# Reading a minibinder interface, swap by swap

The starting design is a helical minibinder of 81 residues, modelled against a bacterial anti-sigma-factor antagonist.

Target: MECTVTHAGSNVHFTVTGKIDEQGAEELKARFLSLDRSAITDAIFDFSDVPHIGSAGIGKLLLFYKELAVSGGVIRIENVSPALYDLFAVLRLDSIFSISKG

Starting design: SMSAYEILEEIARNSGGKLTREKLEEVYNAYEEALAEPDEINVDALDDDQQAHLAVIVTLLKRAVKGDRKAKRYLTQHLTQ

Computed backbone of the complex, before any changes:
Amino acid sequence: MECTVTHAGSNVHFTVTGKIDEQGAEELKARFLSLDRSAITDAIFDFSDVPHIGSAGIGKLLLFYKELAVSGGVIRIENVSPALYDLFAVLRLDSIFSISKG
Amino acid sequence: SMSAYEILEEIARNSGGKLTREKLEEVYNAYEEALAEPDEINVDALDDDQQAHLAVIVTLLKRAVKGDRKAKRYLTQHLTQ
């Protein structure tokens, strides 16, 4: 998995490429922890090149949300494949994350 | 209707050893502890990576016990891959 992080003010964009398995989830965590999280209002994850996310990866996103929410920040997940959109819906995560299809 | 344990045992039987008894029991114990809680994940209660990971799996299991076939399929994928 590869993850490119770019900033636009308080908006932080995570462009993710490849499957988010257990190793990918740890790489994503490391990138998130490298940031000044208190300065983020919107963490935007571009999933256009993400074919899969495992339960470990979803768990990481939940913890990222918990940390950002302390200062009023949100998580947006964009360009989600139909299969991943269904997974998020089964878990009822659309009330926690802003989720949009590609 | 299958119980949570029966669902986990079925997955383990068909997993080729990828779902160990230790992991099965870990998931089942977490499910049992979560029965008094709402089906939705309580993010405020999550403290670490393992707990968050188990919460996702337990949520899929809760939905599978209620007959959600997509949840059962996702649960199988996440426990055996």

The binder's third helix lies across the target's Ser55, Ile58 and Leu91. The preceding loop meets target Leu62 and Lys66, and the fourth helix reaches target Leu87 and Val90. Every structure and outcome here comes from prediction, with no binding measured.

Each variant makes swaps in the best design so far and is compared with it.

## 1. D48L+V56H+R63D

Binder Asp48 grazes target Leu63, Val56 packs against target Ser55, Ile58 and Leu91, and Arg63 hydrogen-bonds to target Val90's backbone. Is the predicted effect on affinity positive, negative or null?

Result: Strongly negative. No reliable pose emerges. Histidine may fit the greasy pocket poorly, though any of the swaps could be responsible.

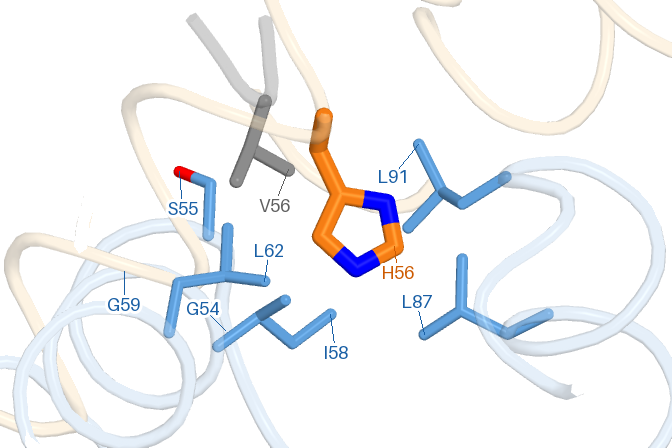
V56H overlaid on the earlier pose near target Ser55, Ile58 and Leu91, with the old side chain gray, the new orange and target residues blue. The close-ups each come from a single predicted structure, whose polar contacts are dashed; a bond that most other predictions lack is treated as absent in the text.

## 2. H53D

Binder His53 hydrogen-bonds to target Ser55 and rests against Ser55 and Ala56. Does H53D reduce predicted affinity?

Result: No, it seems to increase, and H53D is carried forward. Aspartate keeps those contacts, while binder Arg63 gains packing on target Val90. Target Ser55 starts a helix, where negative charge is often welcome, which may outweigh repulsion from nearby target Glu22.

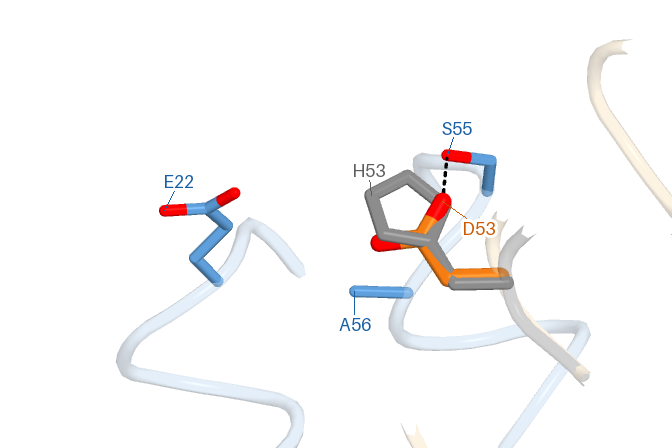
H53D with target Glu22, Ser55 and Ala56.

## 3. D49P+R63K+D68V

Binder Asp49 forms salt bridges with target Lys29 and Lys60. Arg63 touches target Val90 and Arg92, and Asp68 skims Val90. True or false: this variant is predicted to bind less tightly.

Result: True, by far. The model cannot place it confidently. Proline cannot form salt bridges, which may matter, but no swap is isolated.

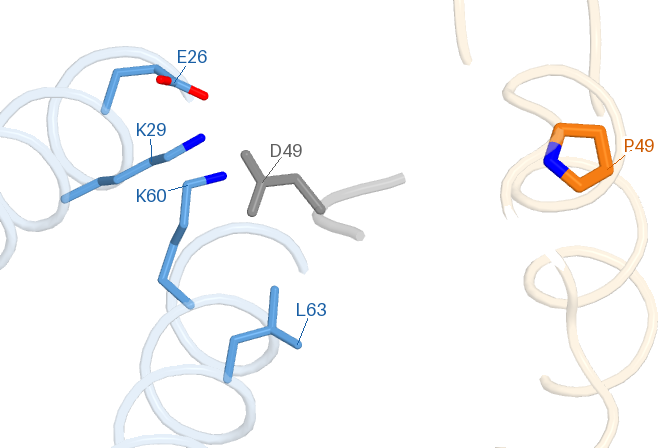
D49P overlaid on the earlier pose, with target Lys29 and Lys60.

## 4. D68P

Binder Asp68, in a loop, only brushes target Val90. Is the modelled effect on affinity positive, negative or null?

Result: Strongly negative, with no dependable pose. So faint a contact explains little; proline may instead distort the turn into the fourth helix.

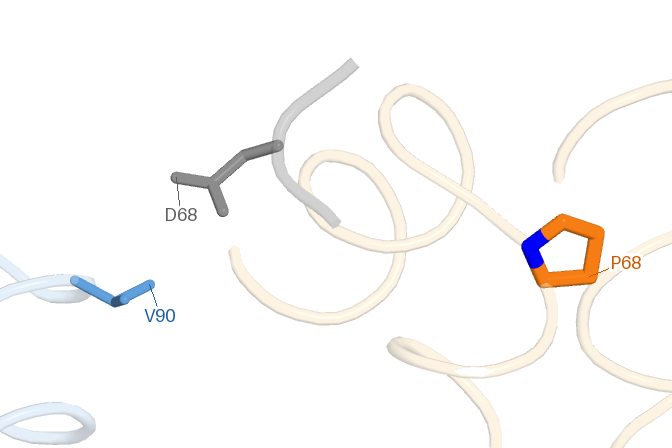
D68P overlaid on the earlier pose, with target Val90.

## 5. L46V+D53N+Y74D

Binder Leu46 packs on target Leu62, and Asp53 meets target Ser55 and Ala56. Tyr74 touches target Leu87 and hydrogen-bonds to Ala83's backbone. Do these swaps reduce predicted affinity?

Result: Yes, sharply. The Leu62, Ala56 and Ala83 contacts disappear, and Asp74 sits against the target's nonpolar Leu87. Lost packing and an ill-placed charge may both contribute.

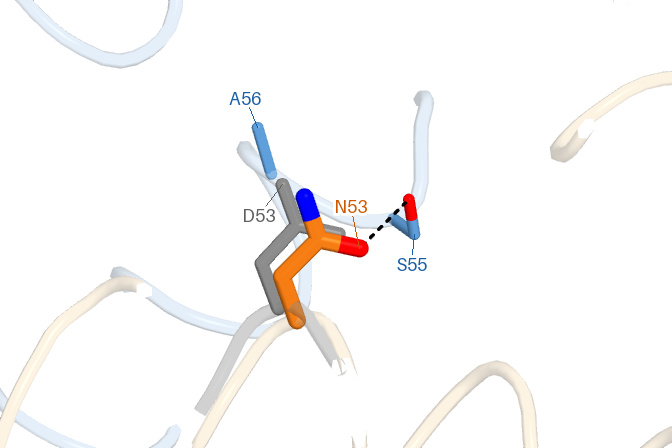
D53N with target Ser55 and Ala56.

## 6. L60I

Binder Leu60, in the third helix, leans on target Leu91. True or false: L60I is expected to bind less tightly.

Result: True, by a wide margin, and the pose becomes uncertain. Isoleucine is equally greasy but branches nearer the backbone, so shape probably matters here.

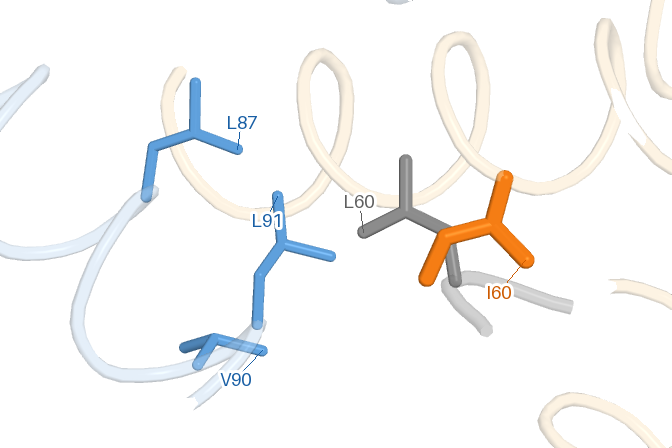
L60I with target Leu87, Val90 and Leu91.

## 7. V43K

Binder Val43 nestles among target Leu62, Lys66 and Ile96. Is the predicted effect on affinity positive, negative or null?

Result: Strongly negative. Lysine retains only Ile96, and binder Asp44 loses its backbone hydrogen bond to target Lys66. A positive charge likely suits neither the greasy patch nor the neighbouring lysine.

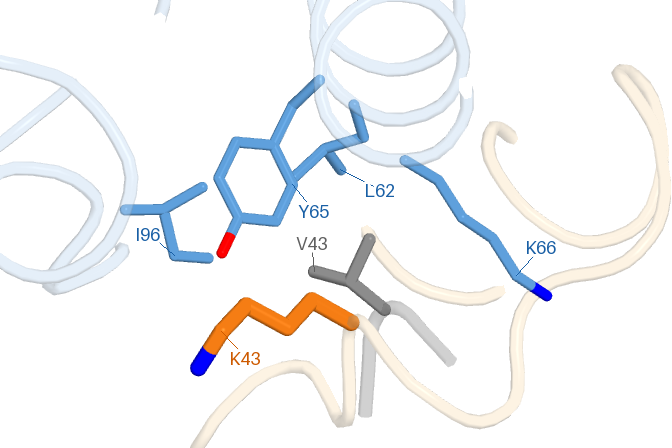
V43K with target Leu62, Lys66 and Ile96.

## 8. I57L

Binder Ile57 rests against target Ser55. Does I57L reduce predicted affinity?

Result: No, it seems steady, and Ile57 stays. Leucine makes the same contact, suggesting either shape fits. Binder Lys70 and Tyr74 add contacts with target Asp86, to no evident benefit.

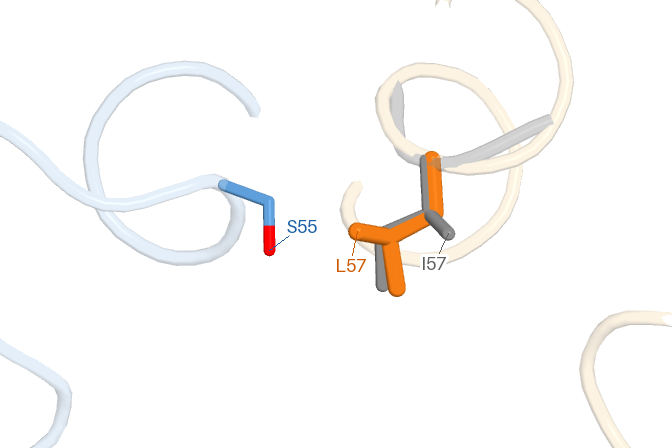
I57L with target Ser55.

## 9. Y74R

Binder Tyr74 packs on target Leu87 and hydrogen-bonds to Ala83's backbone. True or false: Y74R is predicted to bind less tightly.

Result: True. Arginine keeps both contacts, but binder Glu40 loses its salt bridge to target Arg92, and binder Arg63 its packing on target Val90. An uncharged ring may seat this region better.

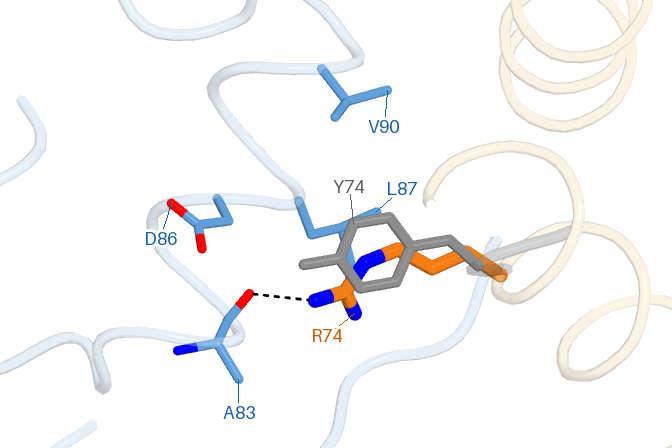
Y74R with target Ala83, Asp86, Leu87 and Val90.

## 10. V43F+A45Y+V56M

Binder Val43 and Val56 occupy the target's greasy patches around Leu62 and Leu91, while Ala45 grazes target Lys66. Is the computed effect on affinity positive, negative or null?

Result: Strongly negative. No convincing pose is found. Each swap adds bulk, so crowding is plausible, though its source is unclear.

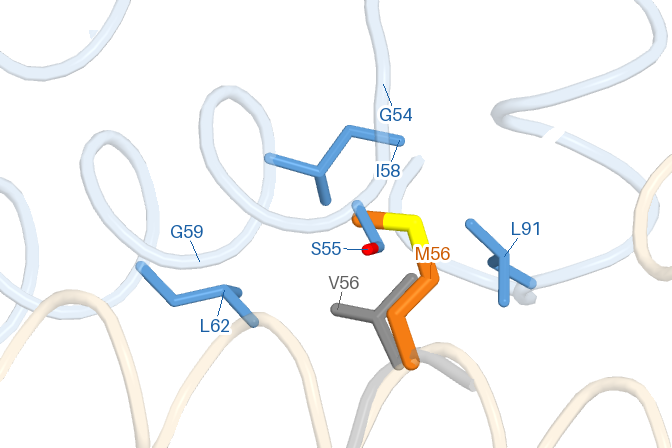
V56M overlaid on the earlier pose, with target Ile58, Leu62 and Leu91.

## 11. L24R

Binder Leu24, in the second helix, has no lasting target contact. Does L24R reduce predicted affinity?

Result: No, it seems unchanged, and Leu24 stays. Arginine also remains clear of the target, which probably explains the indifference.

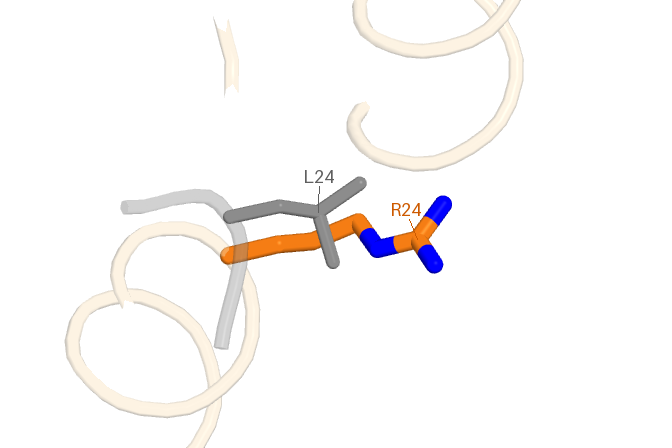
L24R, with no target residue near enough to draw.

## 12. I41V+D44E+D49M

Binder Ile41 packs on target Leu62, Asp44 makes a backbone hydrogen bond to target Lys66, and Asp49 pairs with target Lys29 and Lys60. True or false: this variant is expected to bind less tightly.

Result: True, much less. Val41 and Glu44 hardly reach the target, and Met49 trades the salt bridges for packing on target Lys60 and Leu63. These losses probably add up.

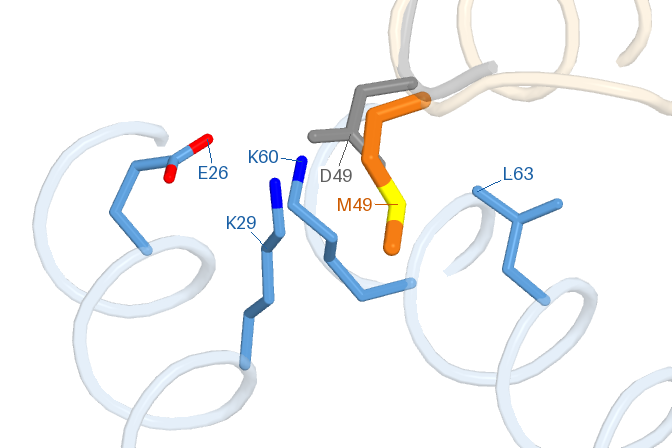
D49M with target Lys29, Lys60 and Leu63.

## 13. D47A

Binder Asp47 forms a salt bridge from the loop to target Lys66. Is the predicted effect on affinity positive, negative or null?

Result: Roughly null, and Asp47 stays. Alanine gives up the contact, so this bridge seems dispensable, perhaps because water competes for both charges.

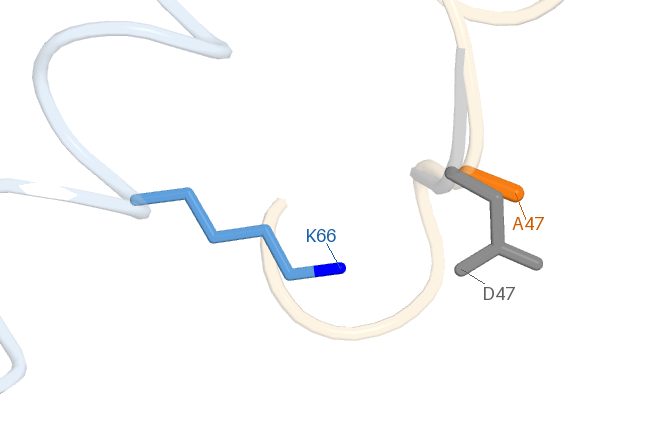
D47A with target Lys66.

## 14. D48N+Y74F+H78L

Binder Asp48 skims target Leu63, Tyr74 meets target Ala83 and Leu87, and His78 hydrogen-bonds to target Ser55. Do these swaps reduce predicted affinity?

Result: No, it seems to increase, and all are carried forward. Phe74 packs on target Asp86, Leu87 and Val90, and Leu78 on target Gly54 and Ser55, while Asn48 remains peripheral. Binder Leu60 now reaches target Leu87. Broader nonpolar packing may outweigh the lost hydrogen bonds, but no single swap can claim credit.

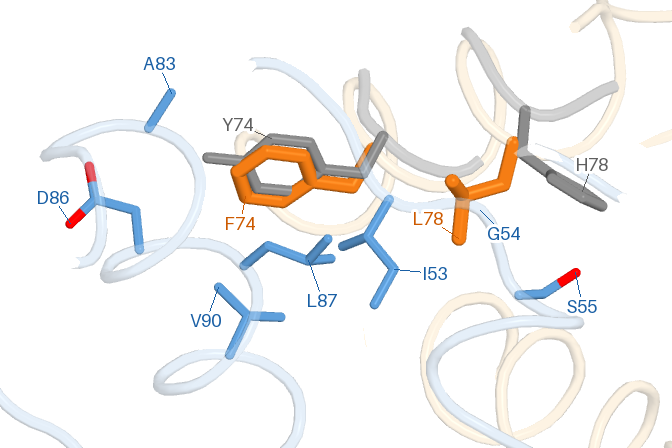
Y74F and H78L with target Gly54, Ser55, Asp86, Leu87 and Val90.

## 15. D49I+I57E+A71E

Binder Asp49 bridges target Lys29 and Lys60, Ile57 touches target Ser55, and Ala71 brushes target Val90. True or false: this variant is predicted to bind less tightly.

Result: True, far less. Ile49 forfeits the bridges, Glu57 hydrogen-bonds to target Ser55 while binder Asp53 stops doing so, and Glu71 presses on target Val90. Misplaced charge is a plausible cause.

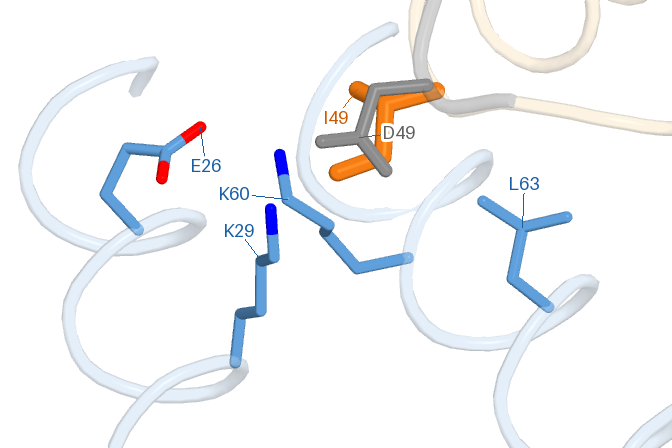
D49I with target Lys29, Lys60 and Leu63.

## 16. V56L

Binder Val56 sits among target Ser55, Ile58 and Leu91. Is the modelled effect on affinity positive, negative or null?

Result: Strongly negative. Leucine additionally reaches target Leu62, but binder Asp49 loses target Lys29 and binder Ala52 loses target Leu63. The larger side chain may wedge the helix out of position.

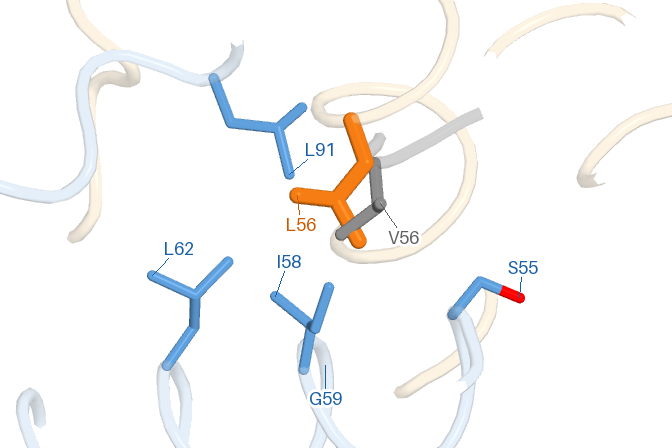
V56L with target Ser55, Ile58, Leu62 and Leu91.

## 17. K70R

Binder Lys70 forms a salt bridge with target Asp86 and packs on Val90. Does K70R reduce predicted affinity?

Result: No, it seems steady, and Lys70 stays. Arginine preserves both contacts, so either long, positive side chain appears to serve.

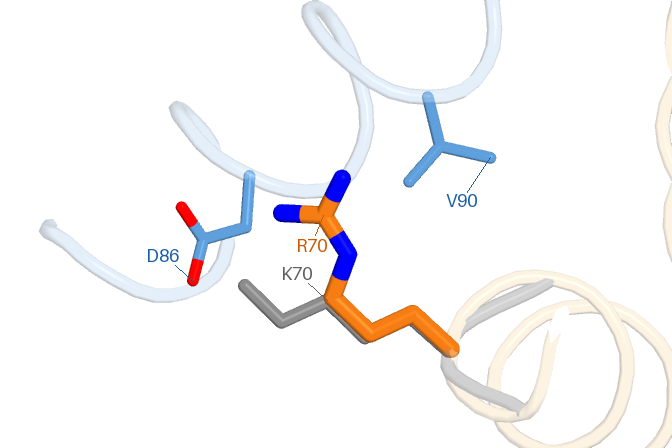
K70R with target Asp86 and Val90.

## 18. A52T+V56I+R63Y

Binder Ala52 lies against target Gly59 and Leu63, Val56 fills the pocket by target Ile58, and Arg63 hydrogen-bonds to target Val90's backbone. True or false: this variant is expected to bind less tightly.

Result: True. Thr52 loses target Leu63, Ile56 keeps valine's partners, and Tyr63 packs on target Val90 and Arg92 without the hydrogen bond. Either added bulk or that missing bond could be responsible.

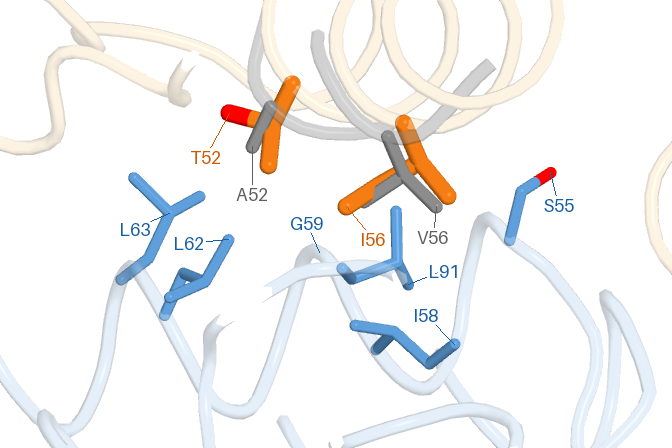
V56I and A52T with target Ile58, Gly59, Leu63 and Leu91.

## 19. D44E+L46Q+A52P

Binder Asp44 and Leu46 make backbone hydrogen bonds to target Lys66. Leu46 also touches target Leu62, and Ala52 meets target Gly59 and Leu63. Is the predicted effect on affinity positive, negative or null?

Result: Strongly negative. Glu44 loses its bond, and Gln46 loses target Leu62. Pro52 keeps alanine's contacts but may strain the helix; the causes cannot be separated.

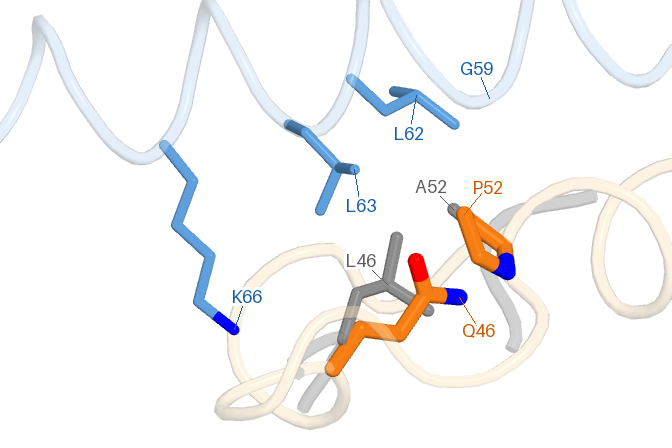
A52P and L46Q with target Gly59, Leu62, Leu63 and Lys66.

## What this target wants

The best design overall combines H53D with D48N+Y74F+H78L. It has a confidently modelled interface and is predicted to bind far better than the start.

Final design: SMSAYEILEEIARNSGGKLTREKLEEVYNAYEEALAEPDEINVDALDNDQQADLAVIVTLLKRAVKGDRKAKRFLTQLLTQ

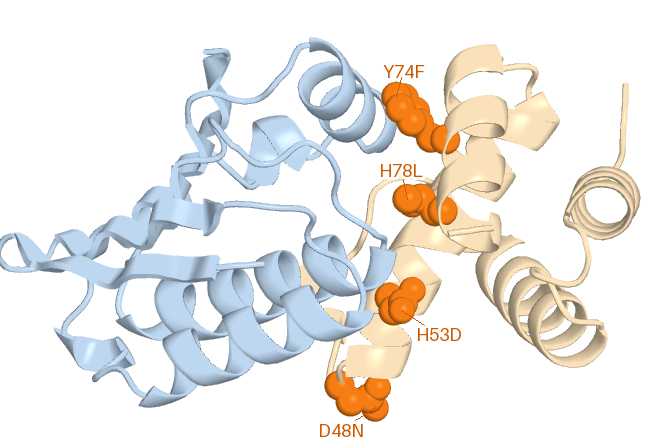
The final complex, with the target pale blue, the binder pale orange and changed side chains as orange spheres.

The predictions favor a closely fitted nonpolar core: binder Val43 by target Leu62 and Ile96, Val56 by target Ile58 and Leu91, and Leu60 by target Leu87 and Leu91. Phe74 and Leu78 extend this packing, though they are only tested together, alongside Asn48.

Around the core, they favor binder Asp53 at target Ser55 and lysine or arginine at position 70 facing target Asp86. With less certainty, since these change only in combinations, they support keeping binder Leu46, a small Ala52, Arg63, and Asp49 between target Lys29 and Lys60.

They argue against extra bulk at binder position 56, isoleucine at 60, charge at 43 or 74, and proline at 68.